Researcher: The target is aspartate 1-decarboxylase from Fibrobacterota, possibly just one domain of it: MTRRFLSAKLRDIVVTGAFIDYEGSITLDENYLEQTGILPFEEVHVLNVDTGTRFVTYAIKGKRGSGAVELNGPAAHLGKPGDRIMVLTYAYLTAEDIPHHKPRIVSILPK

The starting design is a nanobody, numbered sequentially along its chain: QVQLQESGGGLVQAGGSLRLSCTASGRTFILAAVGWFRQAPGKDREFVAAIYLYTGGTDNAGSVKGRFTISRDNAKNTVYLQMNSLKPEDTAVYYCAAARRAGDESEDDYDYWGQGTQVTVSS

A model of the two together, with the target as the first chain:
């Protein structure tokens, strides 16, 4: 039996762009992905602090050092530049893994 | 929507310096990156440097690393390319480009382009 636990949380980030005519995804600066351990194409949950919405998409790599936080395709309807968001991942853990699990929680400073 | 105007090009001797300027006008608040590209006669246009407007982070092509510095003055909506230790190989038309998304070094990621300014480095 596995149970689902928070794996990574990227918080205190601000949307930098919204592009409805691009493939549905969220683009995140590669530095943010590395700090959290989130992989390209990994399923992510996005919580928009300013609108109260929650949606699911996948992450793609943004240019390292750019600060990119871009909502693409249908996700572009769910936020706009300036919105504060959080990005979460979850993992399925066995009973053996649970006592050793430490989620990676990363806070990004404002621009 | 966005207009870019380069200035500062010209003729300089090898070892010399020039500073290129790129002034943006129009809906500049939509921009995520400004970069410089160059094209020598008979060659493909190549990436030179970029600045990412959200972070202030910069990136340089390997061929100009340590010699060229990209910077910005937000109050003037202007990006600069300081070119030091110039070589004849740096002779090209230099283009300012701007992108709505933070892209890679590909010119395909840049949405707006200036007309170009000639830089000529003599021996």
């Amino acid at each position: 039996m596995t149970r689902r636990f928070l794996s990574a949380k990227l918080r205190d980030i601000v949307v930098t762009g919204a592009f409805i005519d691009y493939e549905g995804s969220i683009t995140l600066d590669e530095n943010y992905l590395e700090q959290t351990g989130i992989l390209p194409f990994e399923e992510v949950h996005v919580l928009n602090v300013d609108t109260g919405t929650r949606f699911v998409t996948y992450a793609i790599k943004g240019k390292r050092g750019s600060g990119a936080v871009e909502l693409n395709g249908p996700a572009a309807h769910l936020g706009k530049p300036g919105d504060r968001i959080m990005v979460l991942t979850y993992a399925y853990l066995t009973a053996e893994d649970i006592p050793h699990h430490k989620p990676r929680i990363v806070s990004i400073l404002p621009k | 929507q966005v207009q870019l105007q380069e200035s500062g090009g010209g003729l300089v001797q090898a070892g010399g310096s020039l500073r290129l300027s790129c002034t943006a006008s129009g809906r500049t608040f939509i921009l995520a990156a400004v970069g410089w590209f160059r094209q020598a006669p008979g060659k493909d246009r190549e990436f030179v440097a970029a600045i990412y407007l959200y972070t202030g982070g910069t990136d340089n092509a390997g061929s100009v690393k340590g010699r060229f510095t990209i910077s910005r003055d937000n109050a003037k909506n202007t990006v600069y390319l300081q070119m030091n230790s110039l070589k004849p190989e740096d002779t090209a038309v230099y283009y300012c480009a701007a992108a709505r998304r933070a892209g890679d070094e590909s010119e395909d990621d840049y949405d707006y382009w200036g007309q170009g300014t000639q830089v000529t480095v003599s021996s």

How does it sit?

Modeller: The poses and binding outcomes here are all computed, and none is measured. In the binder's CDR2, Y52 rests against target K63 and S66, and Y54 against T16 and G67. T55 touches target G65 and S66 and hydrogen-bonds to the G65 backbone, while D59 forms a salt bridge with target K63.

In CDR3, R100 lies against target F19. R101 contacts target F19, Y22 and E70, with a salt bridge to E70 and a hydrogen bond to N72. The backbone of A102 also hydrogen-bonds to target E70. Framework R72 sits near the like-charged target K111. This design is our first reference, and mutations always refer to the binder.

Researcher: What does G103->P do in CDR3?

Modeller: The modelled interface improves, and this mutant becomes the reference. Proline, like the glycine, only grazes target K63, but neighbouring binder D104 gains a salt bridge to that lysine. Proline restricts the backbone, so it may hold the loop in a shape that presents the aspartate.

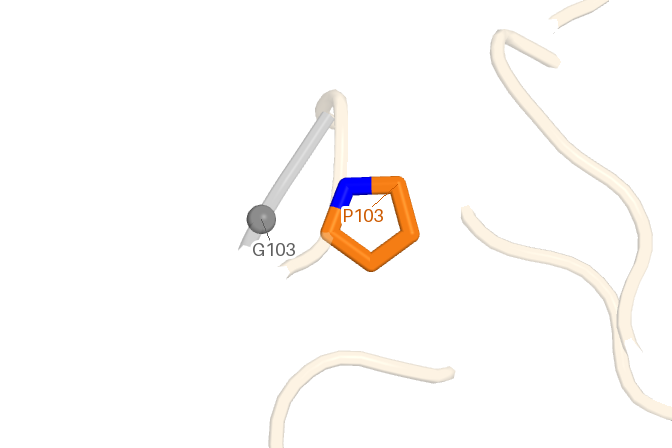
G103->P, with no target residue near enough to draw; in the close-ups, old side chains are gray, new ones orange and target residues blue. Throughout, dashed lines are the polar contacts of just the one model drawn; a bond that most other predictions lack is treated as absent in the text.

Researcher: And G56->R in CDR2?

Modeller: Predicted binding is essentially unchanged, so the reference stays. Glycine brushes target K111, while arginine finds no lasting partner, which suggests the extra side chain contributes little here.

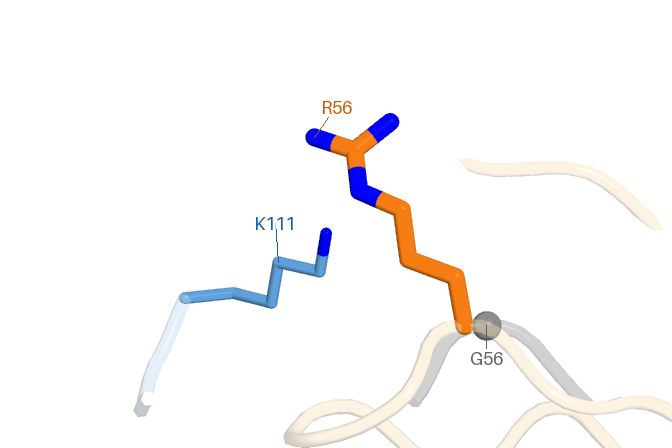
G56->R, shown with target K111.

Researcher: How does R100->Y in CDR3 fare?

Modeller: Predicted affinity decreases, and we keep arginine. It lies against target F19, whereas the tyrosine mutant cannot be placed reliably. An aromatic ring can accommodate either side chain in principle, but this spot may suit arginine's flexibility or its cation–π attraction.

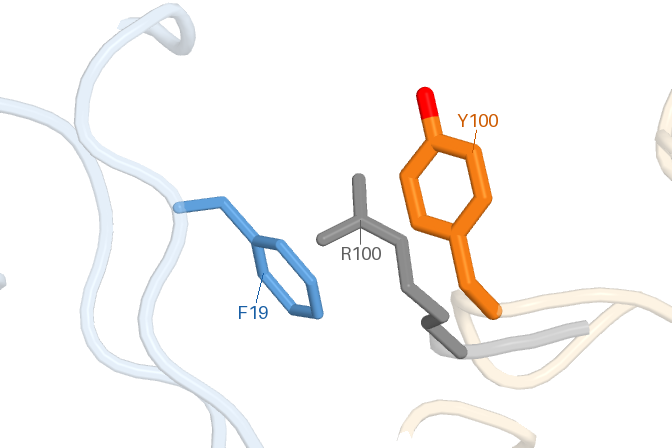
R100->Y, shown with target F19.

Researcher: What about R101->H, next door?

Modeller: The modelled interface deteriorates sharply, so R101 stays. In the reference it lies against target F19, Y22 and E70, forms a salt bridge with E70 and hydrogen-bonds to T27 and N72. With histidine, no dependable pose emerges. Being shorter and mostly neutral, it probably cannot reach or complement the glutamate.

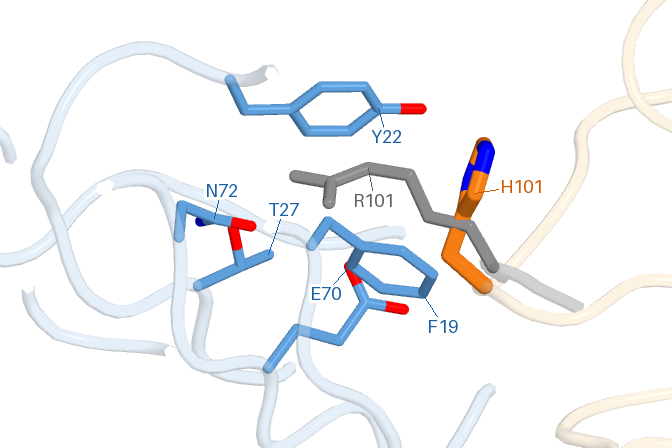
R101->H, shown with target F19, Y22, T27, E70 and N72.

Researcher: What happens with Y54->G in CDR2?

Modeller: Predicted binding is much weaker, and the mutation is dropped. Tyrosine covers target T16, and with glycine the binder's placement becomes uncertain. Losing the ring removes packing surface and may also loosen the loop.

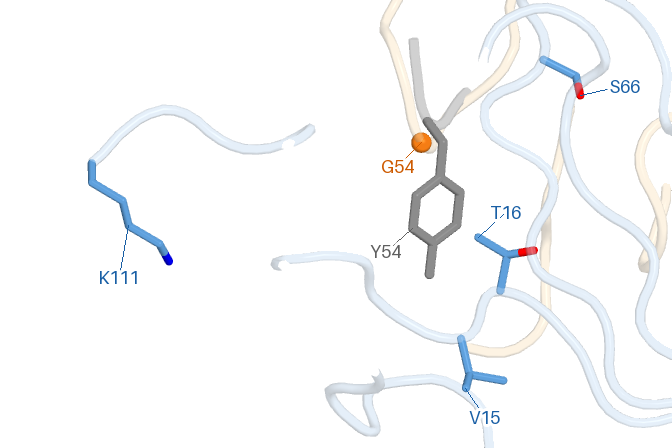
Y54->G, shown with target V15, T16, S66 and K111.

Researcher: And Y52->R, in the same loop?

Modeller: There is a large decrease in predicted affinity, so we retain tyrosine. Its ring rests against target K63 and S66, while the arginine mutant has no trustworthy pose. A plausible reading is that it trades a flat packing surface for a positive charge beside the target's lysine.

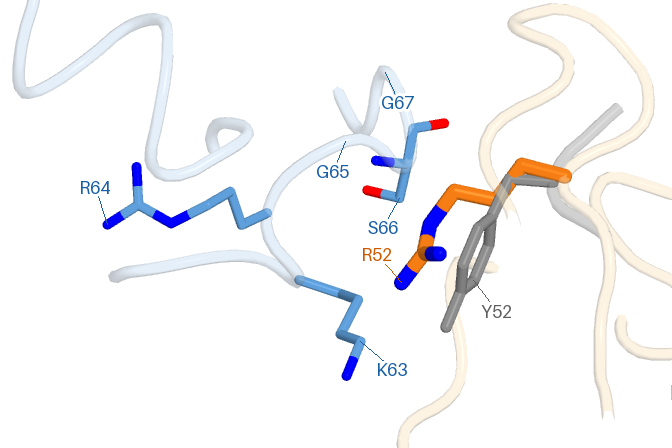
Y52->R, overlaid on the reference pose, with target K63, R64, G65, S66 and G67.

Researcher: What comes of G57->N, also in CDR2?

Modeller: Predicted binding is stronger, and N57 joins P103 in the reference. Glycine hardly reaches target G65, but asparagine settles against it and hydrogen-bonds to its backbone. The target's glycine has no side chain to shield that backbone, which likely makes it a good partner for a small amide.

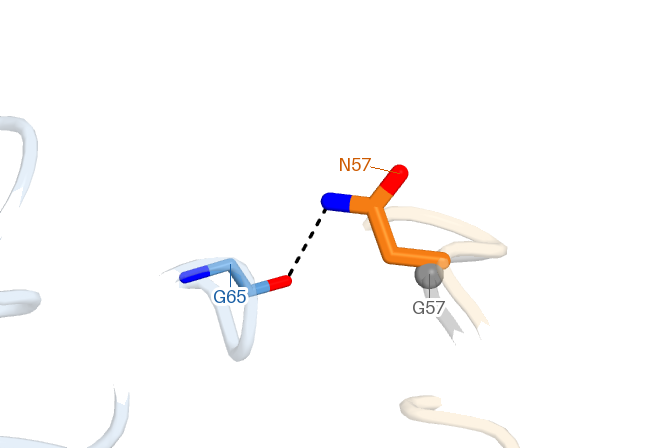
G57->N, shown with target G65.

Researcher: What does G56->R do on this background?

Modeller: This time predicted affinity increases, and R56 is carried forward. Neither glycine nor arginine holds a stable contact with the target, so the contacts do not explain the gain. The background now includes N57, which suggests that the effect of this mutation depends on its neighbour.

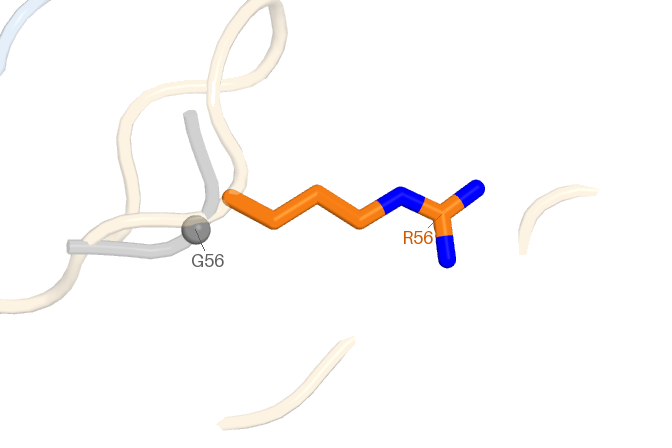
G56->R, with no target residue near enough to draw.

Researcher: How about A33->Q in CDR1?

Modeller: The modelled interface deteriorates badly, and alanine stays. It has no persistent target contact, yet the glutamine mutant lacks a convincing pose. The cause may lie within the nanobody, where a larger side chain could crowd the binding loops.

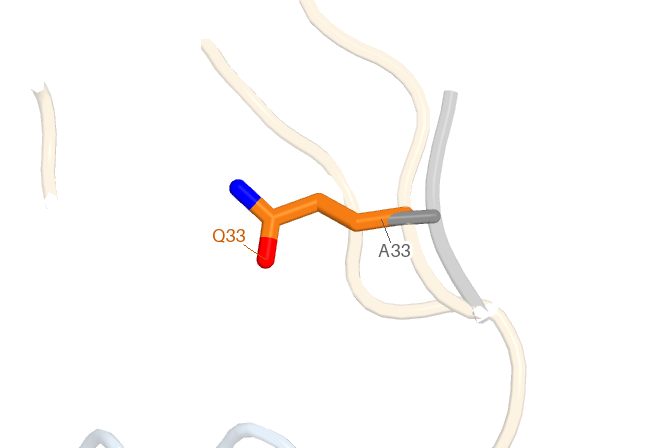
A33->Q, with no target residue near enough to draw.

Researcher: What is the result of R101->F?

Modeller: Far weaker predicted binding, so it is set aside. Arginine's contacts with target F19, Y22, E70 and N72 give way to an uncertain placement. Phenylalanine could in principle pack among the aromatics, but it offers neither a charge for E70 nor a hydrogen bond for N72.

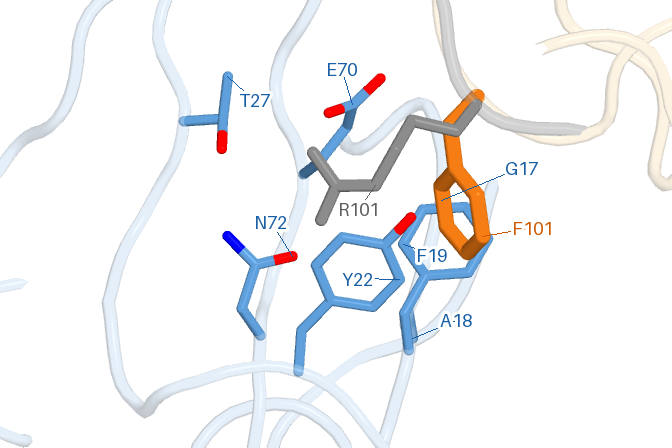
R101->F, overlaid on the reference pose, with target G17, A18, F19, Y22, T27, E70 and N72.

Researcher: And R101->K?

Modeller: Predicted affinity holds about steady, and the reference keeps arginine. Lysine reproduces the packing against target F19, Y22 and E70, the E70 salt bridge and the N72 hydrogen bond. Taken with histidine and phenylalanine, this implies that the site wants a long, flexible chain with a positive tip.

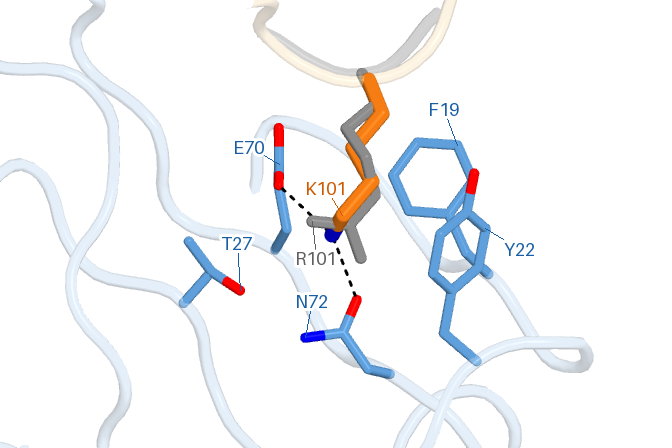
R101->K, shown with target F19, Y22, T27, E70 and N72.

Researcher: What does Y52->K give?

Modeller: Predicted binding is far weaker, so Y52 remains. The tyrosine's fit against target K63 and S66 is replaced by a pose too uncertain to interpret. Lysine and arginine both remove the ring and add positive charge, so either change, or both, could be responsible.

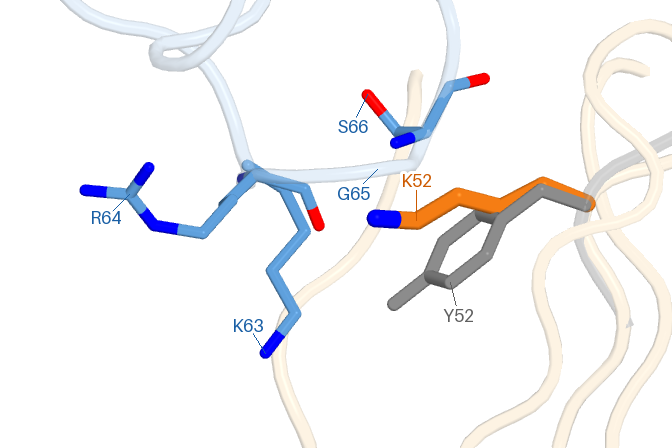
Y52->K, overlaid on the reference pose, with target K63, R64, G65 and S66.

Researcher: How does E105->F in CDR3 turn out?

Modeller: The modelled interface improves, and the reference takes on F105. Glutamate has no regular partner on the target, and phenylalanine makes only glancing contact with target K63. That is little to explain the gain, though shedding an unpaired charge or altering the loop's shape might contribute.

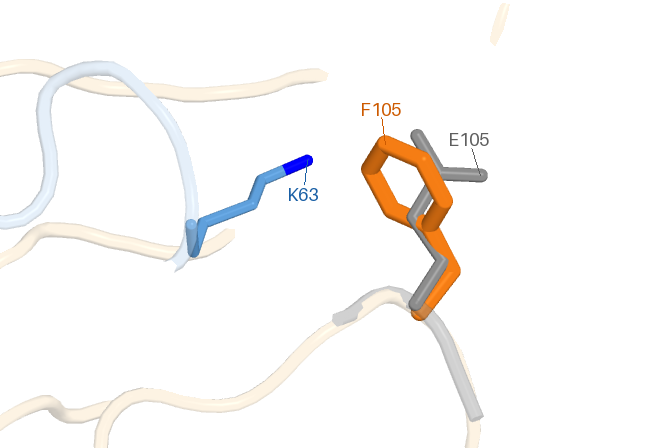
E105->F, shown with target K63.

Researcher: What about T55->H in CDR2?

Modeller: Predicted affinity decreases steeply, and we keep threonine. It hydrogen-bonds to the backbone of target G65 and sits against S66. Histidine instead bonds to target Y32 and leans on G67. The new contacts apparently do not compensate, perhaps because the ring is too bulky for threonine's snug place against this loop.

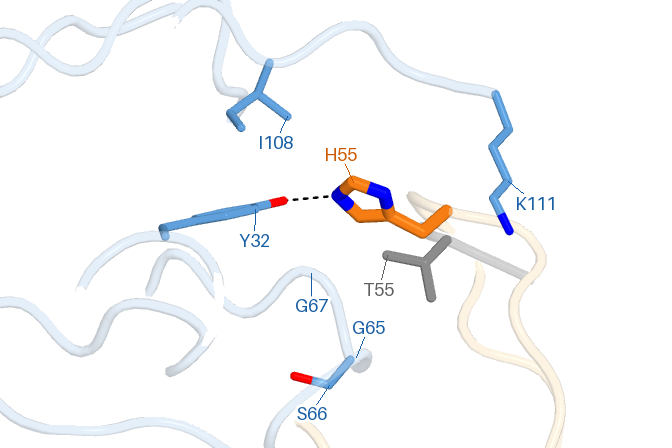
T55->H, shown with target Y32, G65, S66, G67, I108 and K111.

Researcher: And A33->Q, now that F105 is present?

Modeller: Again the modelled interface deteriorates severely, and the mutation is discarded. Neither residue engages the target consistently. Elsewhere, binder Y54 gains contact with target V14, but binder D59 loses its salt bridge to target K63. Both are in CDR2, which fits the idea that glutamine disturbs that loop indirectly.

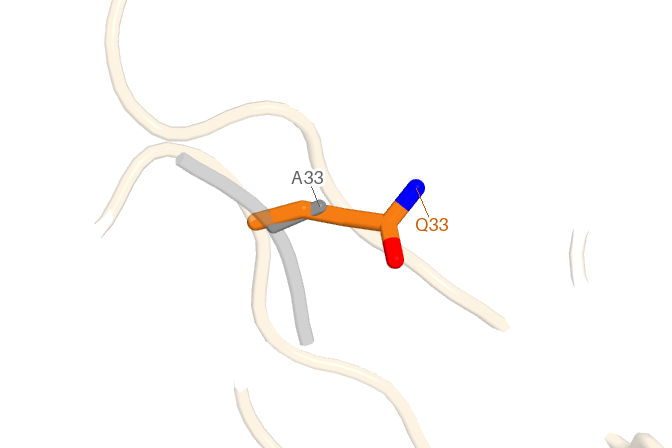
A33->Q, with no target residue near enough to draw.

Researcher: What does F29->S do in CDR1?

Modeller: It makes no appreciable difference to predicted binding, so the reference stands. Phenylalanine and serine both just skim target P81, suggesting that the ring matters little to the interface. Binder Y54 picks up contact with target V14, without an evident benefit.

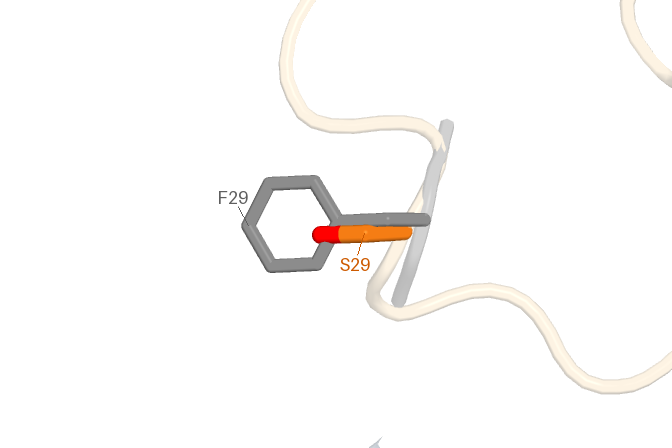
F29->S, with no target residue near enough to draw.

Researcher: Which design is best overall?

Modeller: The one carrying G56->R/G57->N/G103->P/E105->F. Its predicted binding is much stronger than the starting design's, and its interface is modelled with confidence. Its sequence is: QVQLQESGGGLVQAGGSLRLSCTASGRTFILAAVGWFRQAPGKDREFVAAIYLYTRNTDNAGSVKGRFTISRDNAKNTVYLQMNSLKPEDTAVYYCAAARRAPDFSEDDYDYWGQGTQVTVSS

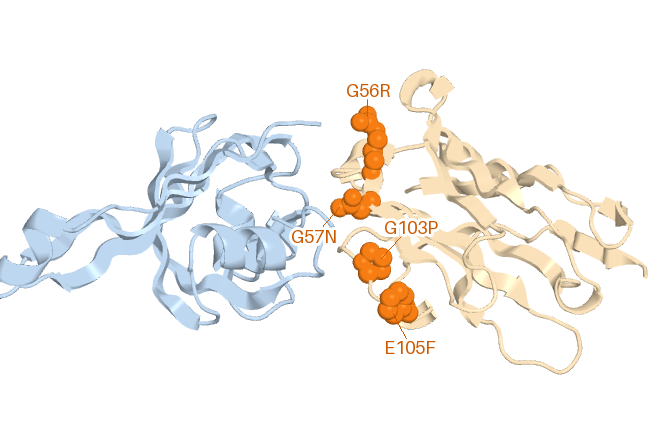
The final complex, with the target pale blue, the binder pale orange and side chains that differ from the start as orange spheres.

Researcher: So what does this target want from a binder?

Modeller: The predictions favor a grip on two patches. At the one around target F19, Y22, E70 and N72, they favor a long, positive side chain at binder position 101, either arginine or lysine. Beside it, R100 lies against target F19, and the A102 backbone bonds to target E70.

At the target loop from K63 to G67, they favor the binder's aromatic Y52 against K63 and S66, with Y54 covering nearby T16. Compact polar residues, T55 and N57, bond to the backbone of target G65. Acidic D59 and D104 pair with target K63, the latter probably helped by P103. R56 and F105 are also favored in this background, for reasons the contacts leave unclear.

The predictions argue against histidine or phenylalanine at binder position 101, tyrosine at 100, a positive residue at 52, glycine at 54 and histidine's bulk at 55. They also favor keeping alanine over glutamine at 33, even though that position makes no lasting contact with the target.